Editing a nanobody against a bacterial deaminase

The target was 2-iminobutanoate/2-iminopropanoate deaminase from Geosporobacter subterraneus DSM 17957: MKMIHTPYSRQQAGHYSPGVLSQGTLYISGQLPRNPETQVIPEGMEAQTHQVLQNLNMVLEAAGLSRTSVVSVRIYLTHVQHWDVVNALYSQFFGEHKPARAVITVPELHYGCLIELEAVAEQGE

The starting binder was this nanobody (VHH): DVQLQESGGGLVQAGGSLRLSCAASGSISKFFETGWWRQAPGKEREFVARISSLGLKELADSVKGRFTISIDSAENTLALQMNRLKPEDTAVYYCFAEGAKKYWGQGTQVTVSS

Predicted starting complex, target first:
Amino acid sequence: MKMIHTPYSRQQAGHYSPGVLSQGTLYISGQLPRNPETQVIPEGMEAQTHQVLQNLNMVLEAAGLSRTSVVSVRIYLTHVQHWDVVNALYSQFFGEHKPARAVITVPELHYGCLIELEAVAEQGE
Amino acid sequence: DVQLQESGGGLVQAGGSLRLSCAASGSISKFFETGWWRQAPGKEREFVARISSLGLKELADSVKGRFTISIDSAENTLALQMNRLKPEDTAVYYCFAEGAKKYWGQGTQVTVSS
């Protein structure tokens, strides 16, 4: 079992790892749209979606994996009416790779965020 | 596979302007992100500007107010308008595109003389 750290993960105080690699499976902690360098949460669903996908990619790269390694994604939204914006960026991020996916509406997320994303990836063949 | 080709670099005096263009072999509007990075001699490649397919823009602090990034969907090009150029803007400028993979252009030289 290996705790995955990103370049900025040691600047955050929380009882979690950015990712946990266990027996070839990477469990990626929920990504909030907080810029890992500046700690700023950008305004609006488009900017927040872009940021969470960048944060996801940072954890993948820290584990030596890519977005084509992603098996499943869970997307947590506070407002489903913005789904078209989220889906546009999501589909461009993954391209032709289509992980298993669930989209779930929630009453609120930490820090007033509009979106949170968690994922599971696996080391490839 | 996506090919990126920069153009518009050259020599310009301080205070002048240049417009860089990047042509892509695939549809530029289908990328998660496109942008510009630069590398001066002896320095690491640094971020300059980026734009999402939906128009979300970010520029480095050192170029805010002087540079503008845009996509021309009809011409399928990414542009960087560089105004009030300074000698410290001298670098090789690289076009960048990210979808499922990351793609880089070969670079175009921008030289700003005093």

The site was mostly helical. One stretch of the target ran from Glu46 past His50 and Gln54 to Glu61, and another from Val85 to Phe94, with Arg67 nearby. The binder met it with all three of its binding loops, CDR1, CDR2 and CDR3. Residues are numbered sequentially along each chain, not by an antibody scheme.

Every structure, and every verdict on whether binding rose, fell or held, came from computation rather than measurement. Each round edited the parent sequence, meaning the best design so far.

Round 1 made Ser52→Asn/Leu54→Ile in CDR2. Ser52 had hydrogen-bonded to the target's Glu46, and Leu54 had rested against Glu46, Val85 and Ala88. The pair was likely a major setback for predicted binding, and was dropped. No reliable bound arrangement emerged. The longer asparagine or the early branch of isoleucine may have crowded the loop, but neither was tested alone.

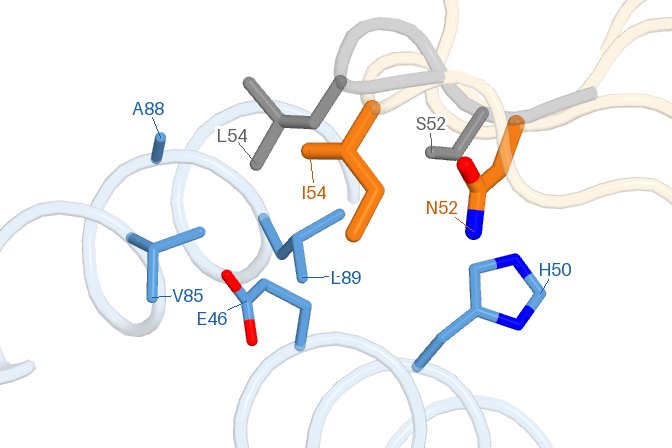
Leu54→Ile and Ser52→Asn near the target's Glu46, His50 and Val85, with old side chains gray, new ones orange and target residues blue. Only one of the repeated predictions is pictured each time, with dashes for its possible hydrogen bonds; the discussion ignores those that don't recur across predictions.

Round 2 made Arg50→Leu/Glu98→Asp. Arg50, in CDR2, had only grazed the target's His50, while Glu98, in CDR3, lay against the target's Arg67 and formed a salt bridge with it. Predicted binding went up, and this became the parent sequence. Leu50 packed against His50, and the shorter Asp98 kept the salt bridge. The binder's Gly99 lost its backbone hydrogen bond to Arg67, while its Ala100 gained one to the backbone of the target's Phe93. Added nonpolar contact or a reseated CDR3 could each have contributed.

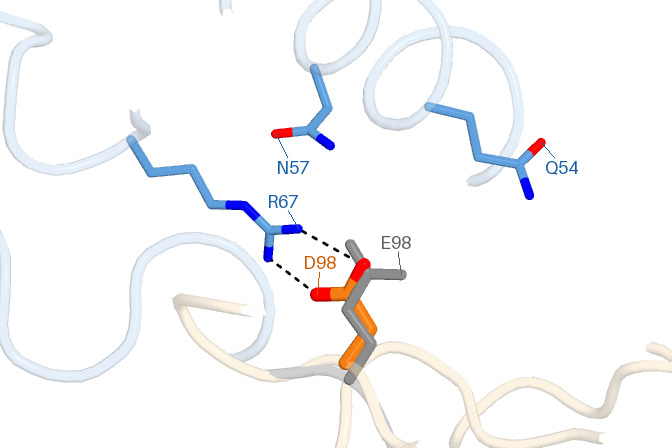
Glu98→Asp with the target's Gln54, Asn57 and Arg67.

Round 3 made Phe32→Met in CDR1. The phenylalanine had nestled among the target's His50, Leu53, Gln54, Leu89, Gln92 and Phe93. The change seemed to hurt modelled binding and was not kept. Methionine lost touch with Gln54 and Leu89, and small shifts elsewhere did not compensate. A slim, flexible chain probably filled this space between the helices less well than a flat ring.

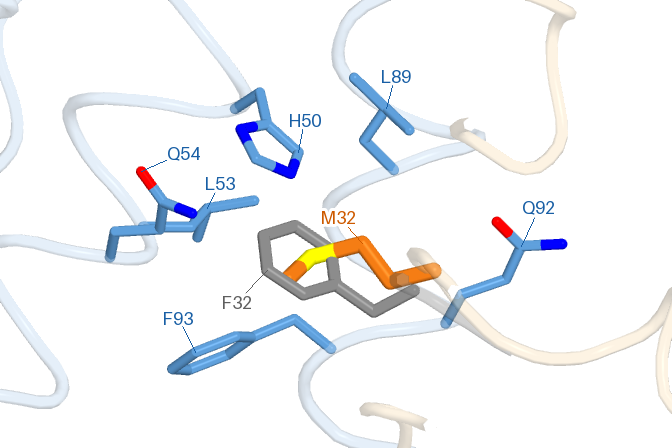
Phe32→Met among the target's His50, Leu53, Leu89 and Phe93.

Round 4 made Phe32→Ile/Leu56→Ile. Phe32 sat between the helices as before, and Leu56, in CDR2, lay against the target's Ala47 and His50. These edits were expected to weaken the complex greatly, and the parent sequence stood. The variant could not be placed on the target with confidence. Losing the ring was a plausible cause, given round 3, though Ile56 may have shared the blame.

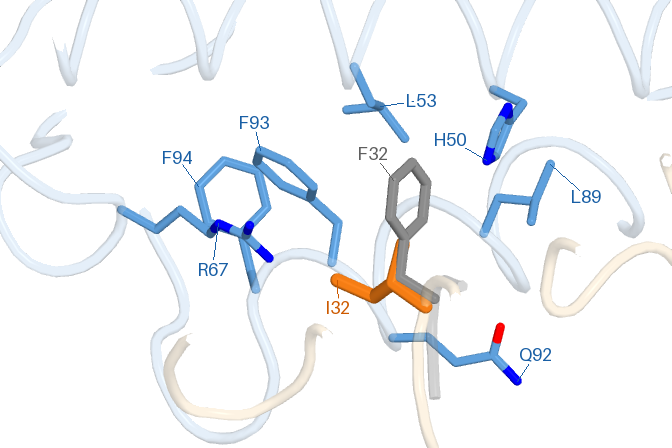
Phe32→Ile overlaid on the parent sequence's pose, with the target's His50, Leu53, Leu89 and Phe93.

Round 5 made Ser52→Ala/Leu54→Phe. In the current model, Ser52 merely brushed the target's His50, and Leu54 touched Glu46 and Leu89. The pair was likely an improvement in predicted binding, and it became the parent sequence. Ala52 packed against His50, and Phe54 reached Ala47 and His50 as well as the leucine's partners. The binder's Leu50 and Leu56 gave up packing contacts in return. The broad ring may have bridged the helices better, although alanine's share could not be separated.

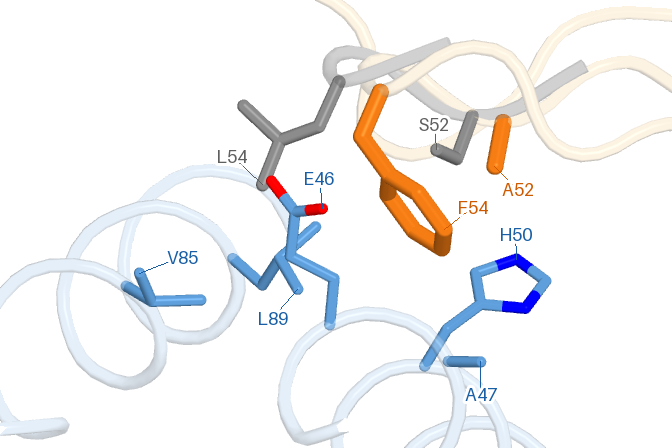
Leu54→Phe and Ser52→Ala with the target's Glu46, Ala47, His50 and Leu89.

Round 6 made Glu33→Gln in CDR1, where the glutamate had hydrogen-bonded to the target's His50 and Gln54. Predicted binding stayed about where it was, and the edit was not adopted. Glutamine, similar in shape but uncharged, kept only the bond to His50, which apparently sufficed in this sequence.

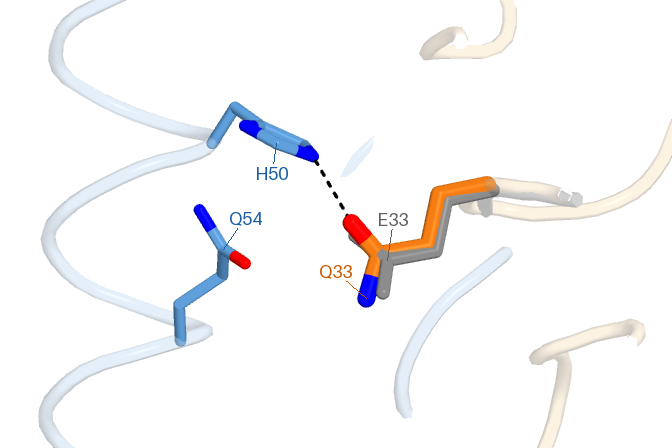
Glu33→Gln with the target's His50 and Gln54.

Round 7 made Ser53→Ala/Phe54→His in CDR2. Ser53 had hydrogen-bonded to the target's Gln92, and Phe54 had covered Glu46, Ala47, His50 and Leu89. The change seemed to hurt modelled binding badly and was discarded. Ala53 only skimmed Leu89 and Gln92, while His54 kept Glu46 and Leu89 but traded Ala47 and His50 for Ala88. Either the missing hydrogen bond or a smaller, polar ring on a largely nonpolar patch could have been responsible.

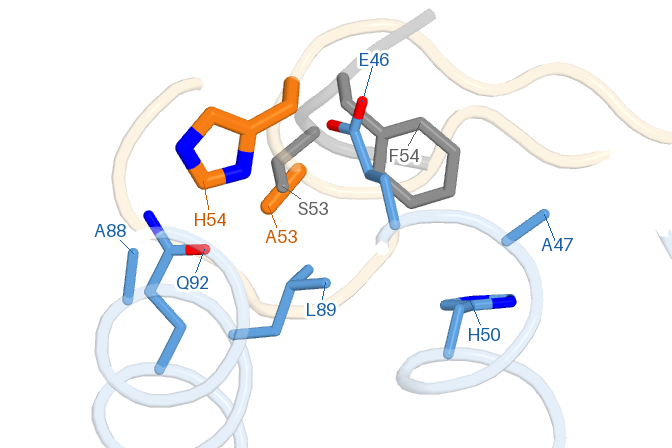
Phe54→His and Ser53→Ala with the target's Glu46, Ala88, Leu89 and Gln92.

Round 8 made Lys30→Ser/Phe54→Leu. Lys30, in CDR1, had scarcely reached the target's Gln92, and Phe54 spanned the helices as before. The pair was expected to leave a much weaker complex and was not kept. Ser30 stayed peripheral, but Leu54 packed only against Glu46. The binder's Leu50 and Leu56 regained some packing, while its Ala100 lost the backbone bond to Phe93. The shrunken footprint at position 54 was the more visible explanation, though losing the lysine may also have mattered.

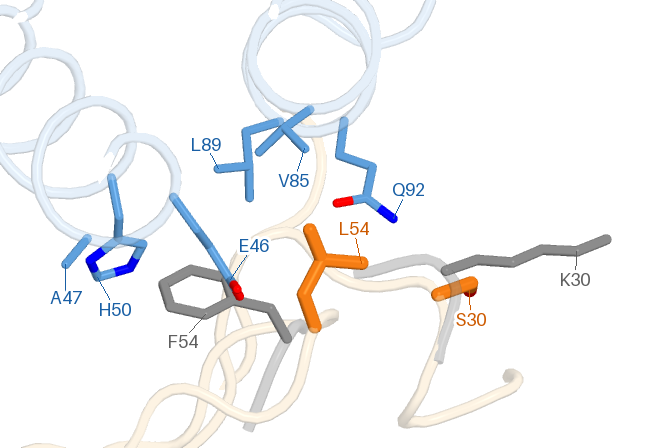
Phe54→Leu and Lys30→Ser with the target's Glu46, His50, Leu89 and Gln92.

Round 9 made Phe32→Tyr/Ala52→Lys. Phe32 had lain against the target's His50, Leu53, Gln92 and Phe93, and Ala52 against His50. This was likely a severe setback for predicted binding, so the parent sequence stood. Yet Tyr32 added Gln54, Leu89 and a hydrogen bond to the backbone of His50, and Lys52 still touched His50. The contacts did not explain the loss. Burying a hydroxyl or a charge can cost more than new contacts repay, and either might have happened here.

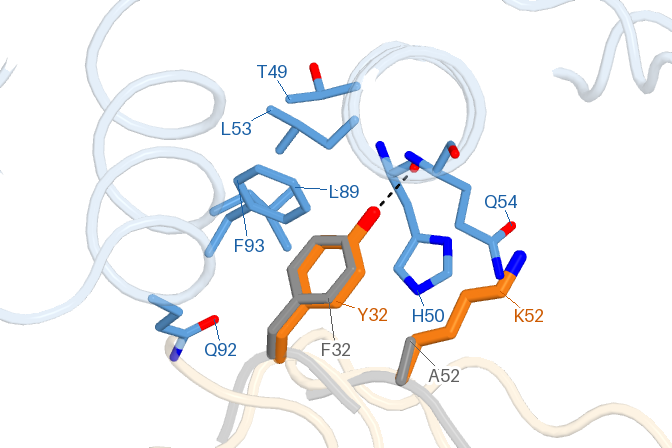
Phe32→Tyr and Ala52→Lys with the target's His50, Leu53, Gln92 and Phe93.

Round 10 made Lys101→Gly in CDR3, where the lysine had made only glancing contact with the target's Arg67. Predicted binding held roughly level, and the lysine was retained. Glycine was just as marginal, suggesting that this side chain contributed little.

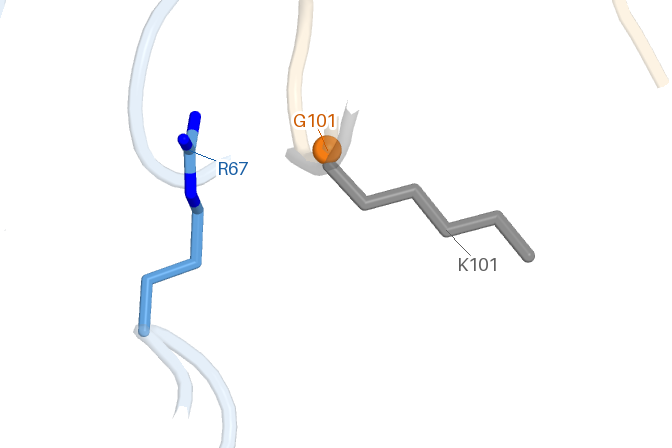
Lys101→Gly with the target's Arg67.

Round 11 made Ser53→Gln/Glu58→Gln in CDR2. Ser53 had its hydrogen bond to the target's Gln92, and Glu58 hovered at the edge of His50 and Gln54. The change seemed to do little to modelled binding and was not carried forward. The binder's Gln53 lost the bond to Gln92, while its Gln58 gained one to the target's Gln54. Phe54 shifted from Ala47 and His50 toward Val85 and Ala88, and Leu56 picked up Glu46. The gains and losses may have cancelled.

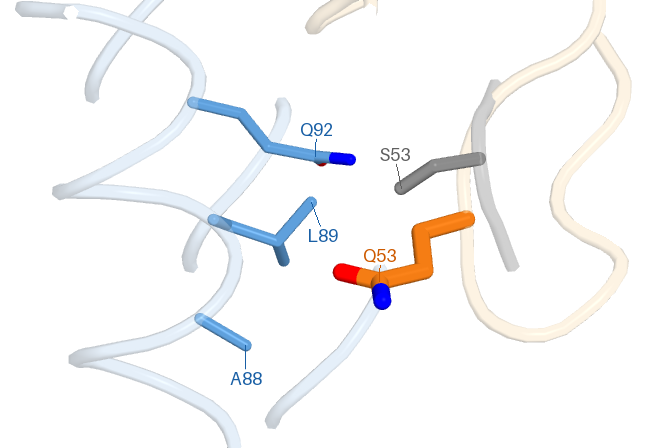
Ser53→Gln with the target's Ala88, Leu89 and Gln92.

Round 12 made Ser53→Ala alone, replacing the serine that hydrogen-bonded to the target's Gln92. The edit was expected to strengthen the complex, and it became the parent sequence. Alanine hardly touched Leu89 and Gln92, but the backbone of the binder's Ser29 now bonded to Gln92. Phe54 again moved from Ala47 and His50 to Val85 and Ala88. A small side chain perhaps let the loops settle while Gln92 found another partner. This result also pointed to His54 as the main liability in round 7.

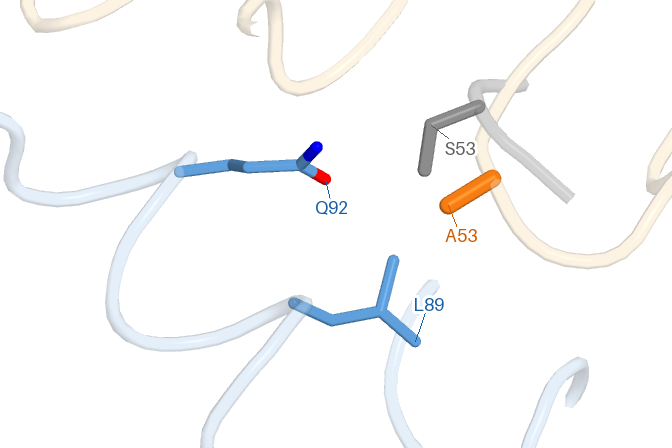
Ser53→Ala with the target's Leu89 and Gln92.

Round 13 made Phe31→Tyr/Glu33→Gln in CDR1. Phe31 had lightly brushed the target's Gln92, and Glu33 had bonded to His50 and Gln54. The pair was likely a large setback for predicted binding and was dropped. Tyr31 remained on the fringe, Gln33 kept only the His50 bond, and the binder's Leu56 slipped off Glu46. These modest changes did not account for so large a fall.

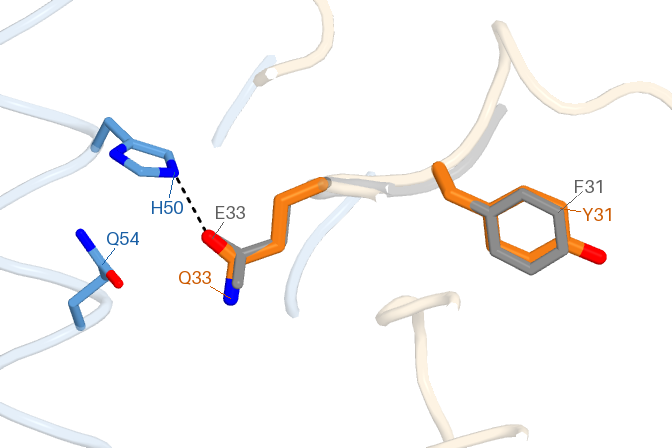
Glu33→Gln and Phe31→Tyr with the target's His50 and Gln54.

Round 14 made Leu50→Arg, restoring the starting residue where leucine had packed against the target's His50. Predicted binding stayed essentially put, and leucine was retained. Arginine only grazed His50 and Gln54, so the leucine's packing appeared dispensable. That hinted that Asp98 had driven the gain in round 2, although CDR2 had changed since then.

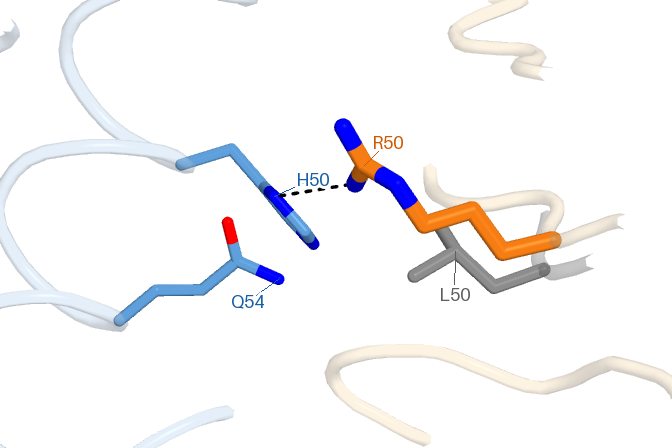
Leu50→Arg with the target's His50 and Gln54.

Round 15 made Glu33→Gln alone, now alongside Ala53. The glutamate had still bonded to the target's His50 and Gln54. The change seemed to hurt modelled binding and was not kept. The Gln54 bond vanished just as in round 6, so contacts did not explain the different outcome, and the edit's cost may have depended on the surrounding sequence. The drop was smaller than in round 13, suggesting that Tyr31 had added to that loss.

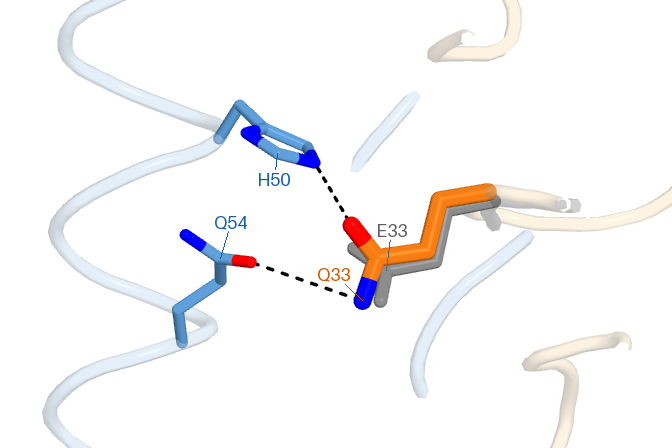
Glu33→Gln in the Ala53 parent sequence, with the target's His50 and Gln54.

Round 16 made Glu33→Gln/Ala100→Pro. Glu33 had the same partners, and Ala100, in CDR3, sat loosely near the target's Arg67 and the stretch from Gln92 to Gly95. The pair was expected to leave the complex about as strong as before, and the parent sequence stood. Gln33 again bonded only to His50, while Pro100 packed against Gly95 and made a backbone hydrogen bond to Arg67. These contacts, or a stiffer loop, may have offset the cost of glutamine, but proline was never tried alone.

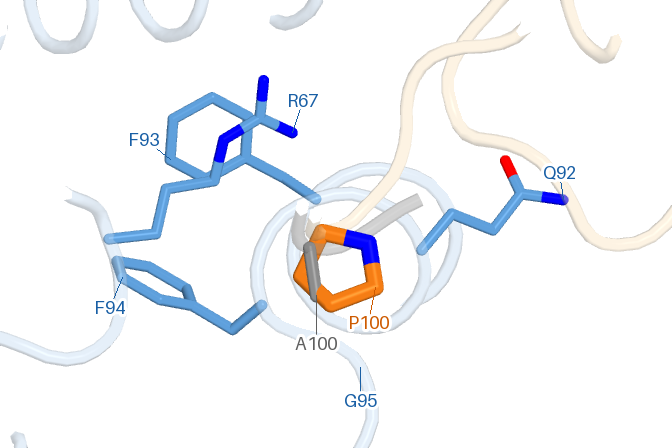
Ala100→Pro with the target's Arg67, Phe93 and Gly95.

The best design overall came from round 12 and carried Arg50→Leu/Ser52→Ala/Ser53→Ala/Leu54→Phe/Glu98→Asp. It was predicted to bind far better than the start, though its modelled interface was only moderately certain.

Its sequence was: DVQLQESGGGLVQAGGSLRLSCAASGSISKFFETGWWRQAPGKEREFVALIAAFGLKELADSVKGRFTISIDSAENTLALQMNRLKPEDTAVYYCFADGAKKYWGQGTQVTVSS

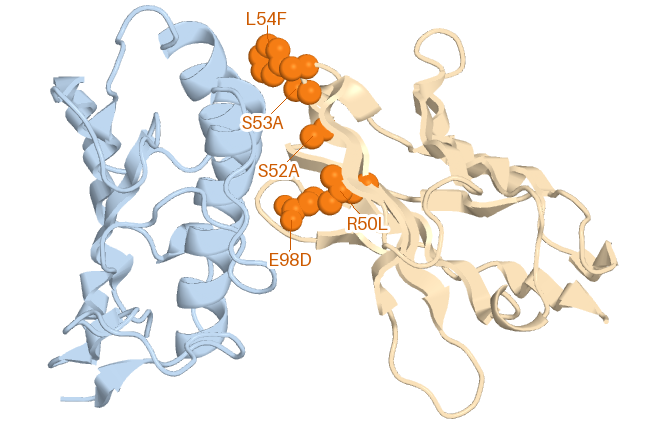
The whole final complex, with the target pale blue, the binder pale orange and side chains that differ from the start as orange spheres.

For this target, the predictions favored a binder with two phenylalanines: Phe32 among the target's His50, Leu53, Gln54, Gln92 and Phe93, and Phe54 against Glu46, Val85, Ala88 and Leu89. Around them, they favored small alanines at binder positions 52 and 53, with Leu56 lying along the target's Glu46, Ala47 and His50. The preferred polar anchors were Glu33, bonded to His50 and Gln54, and Asp98, paired with Arg67, while the backbone of Ser29 engaged Gln92. Binder positions 50 and 101 tolerated the substitutions tried.

The predictions disfavored giving up the ring at binder position 32, and glutamine at 33 was neutral at best. They also argued against histidine or branched aliphatic residues at 54, larger polar residues at 52, isoleucine at 56 and tyrosine at 31 or 32, although those warnings came from paired edits and were less certain.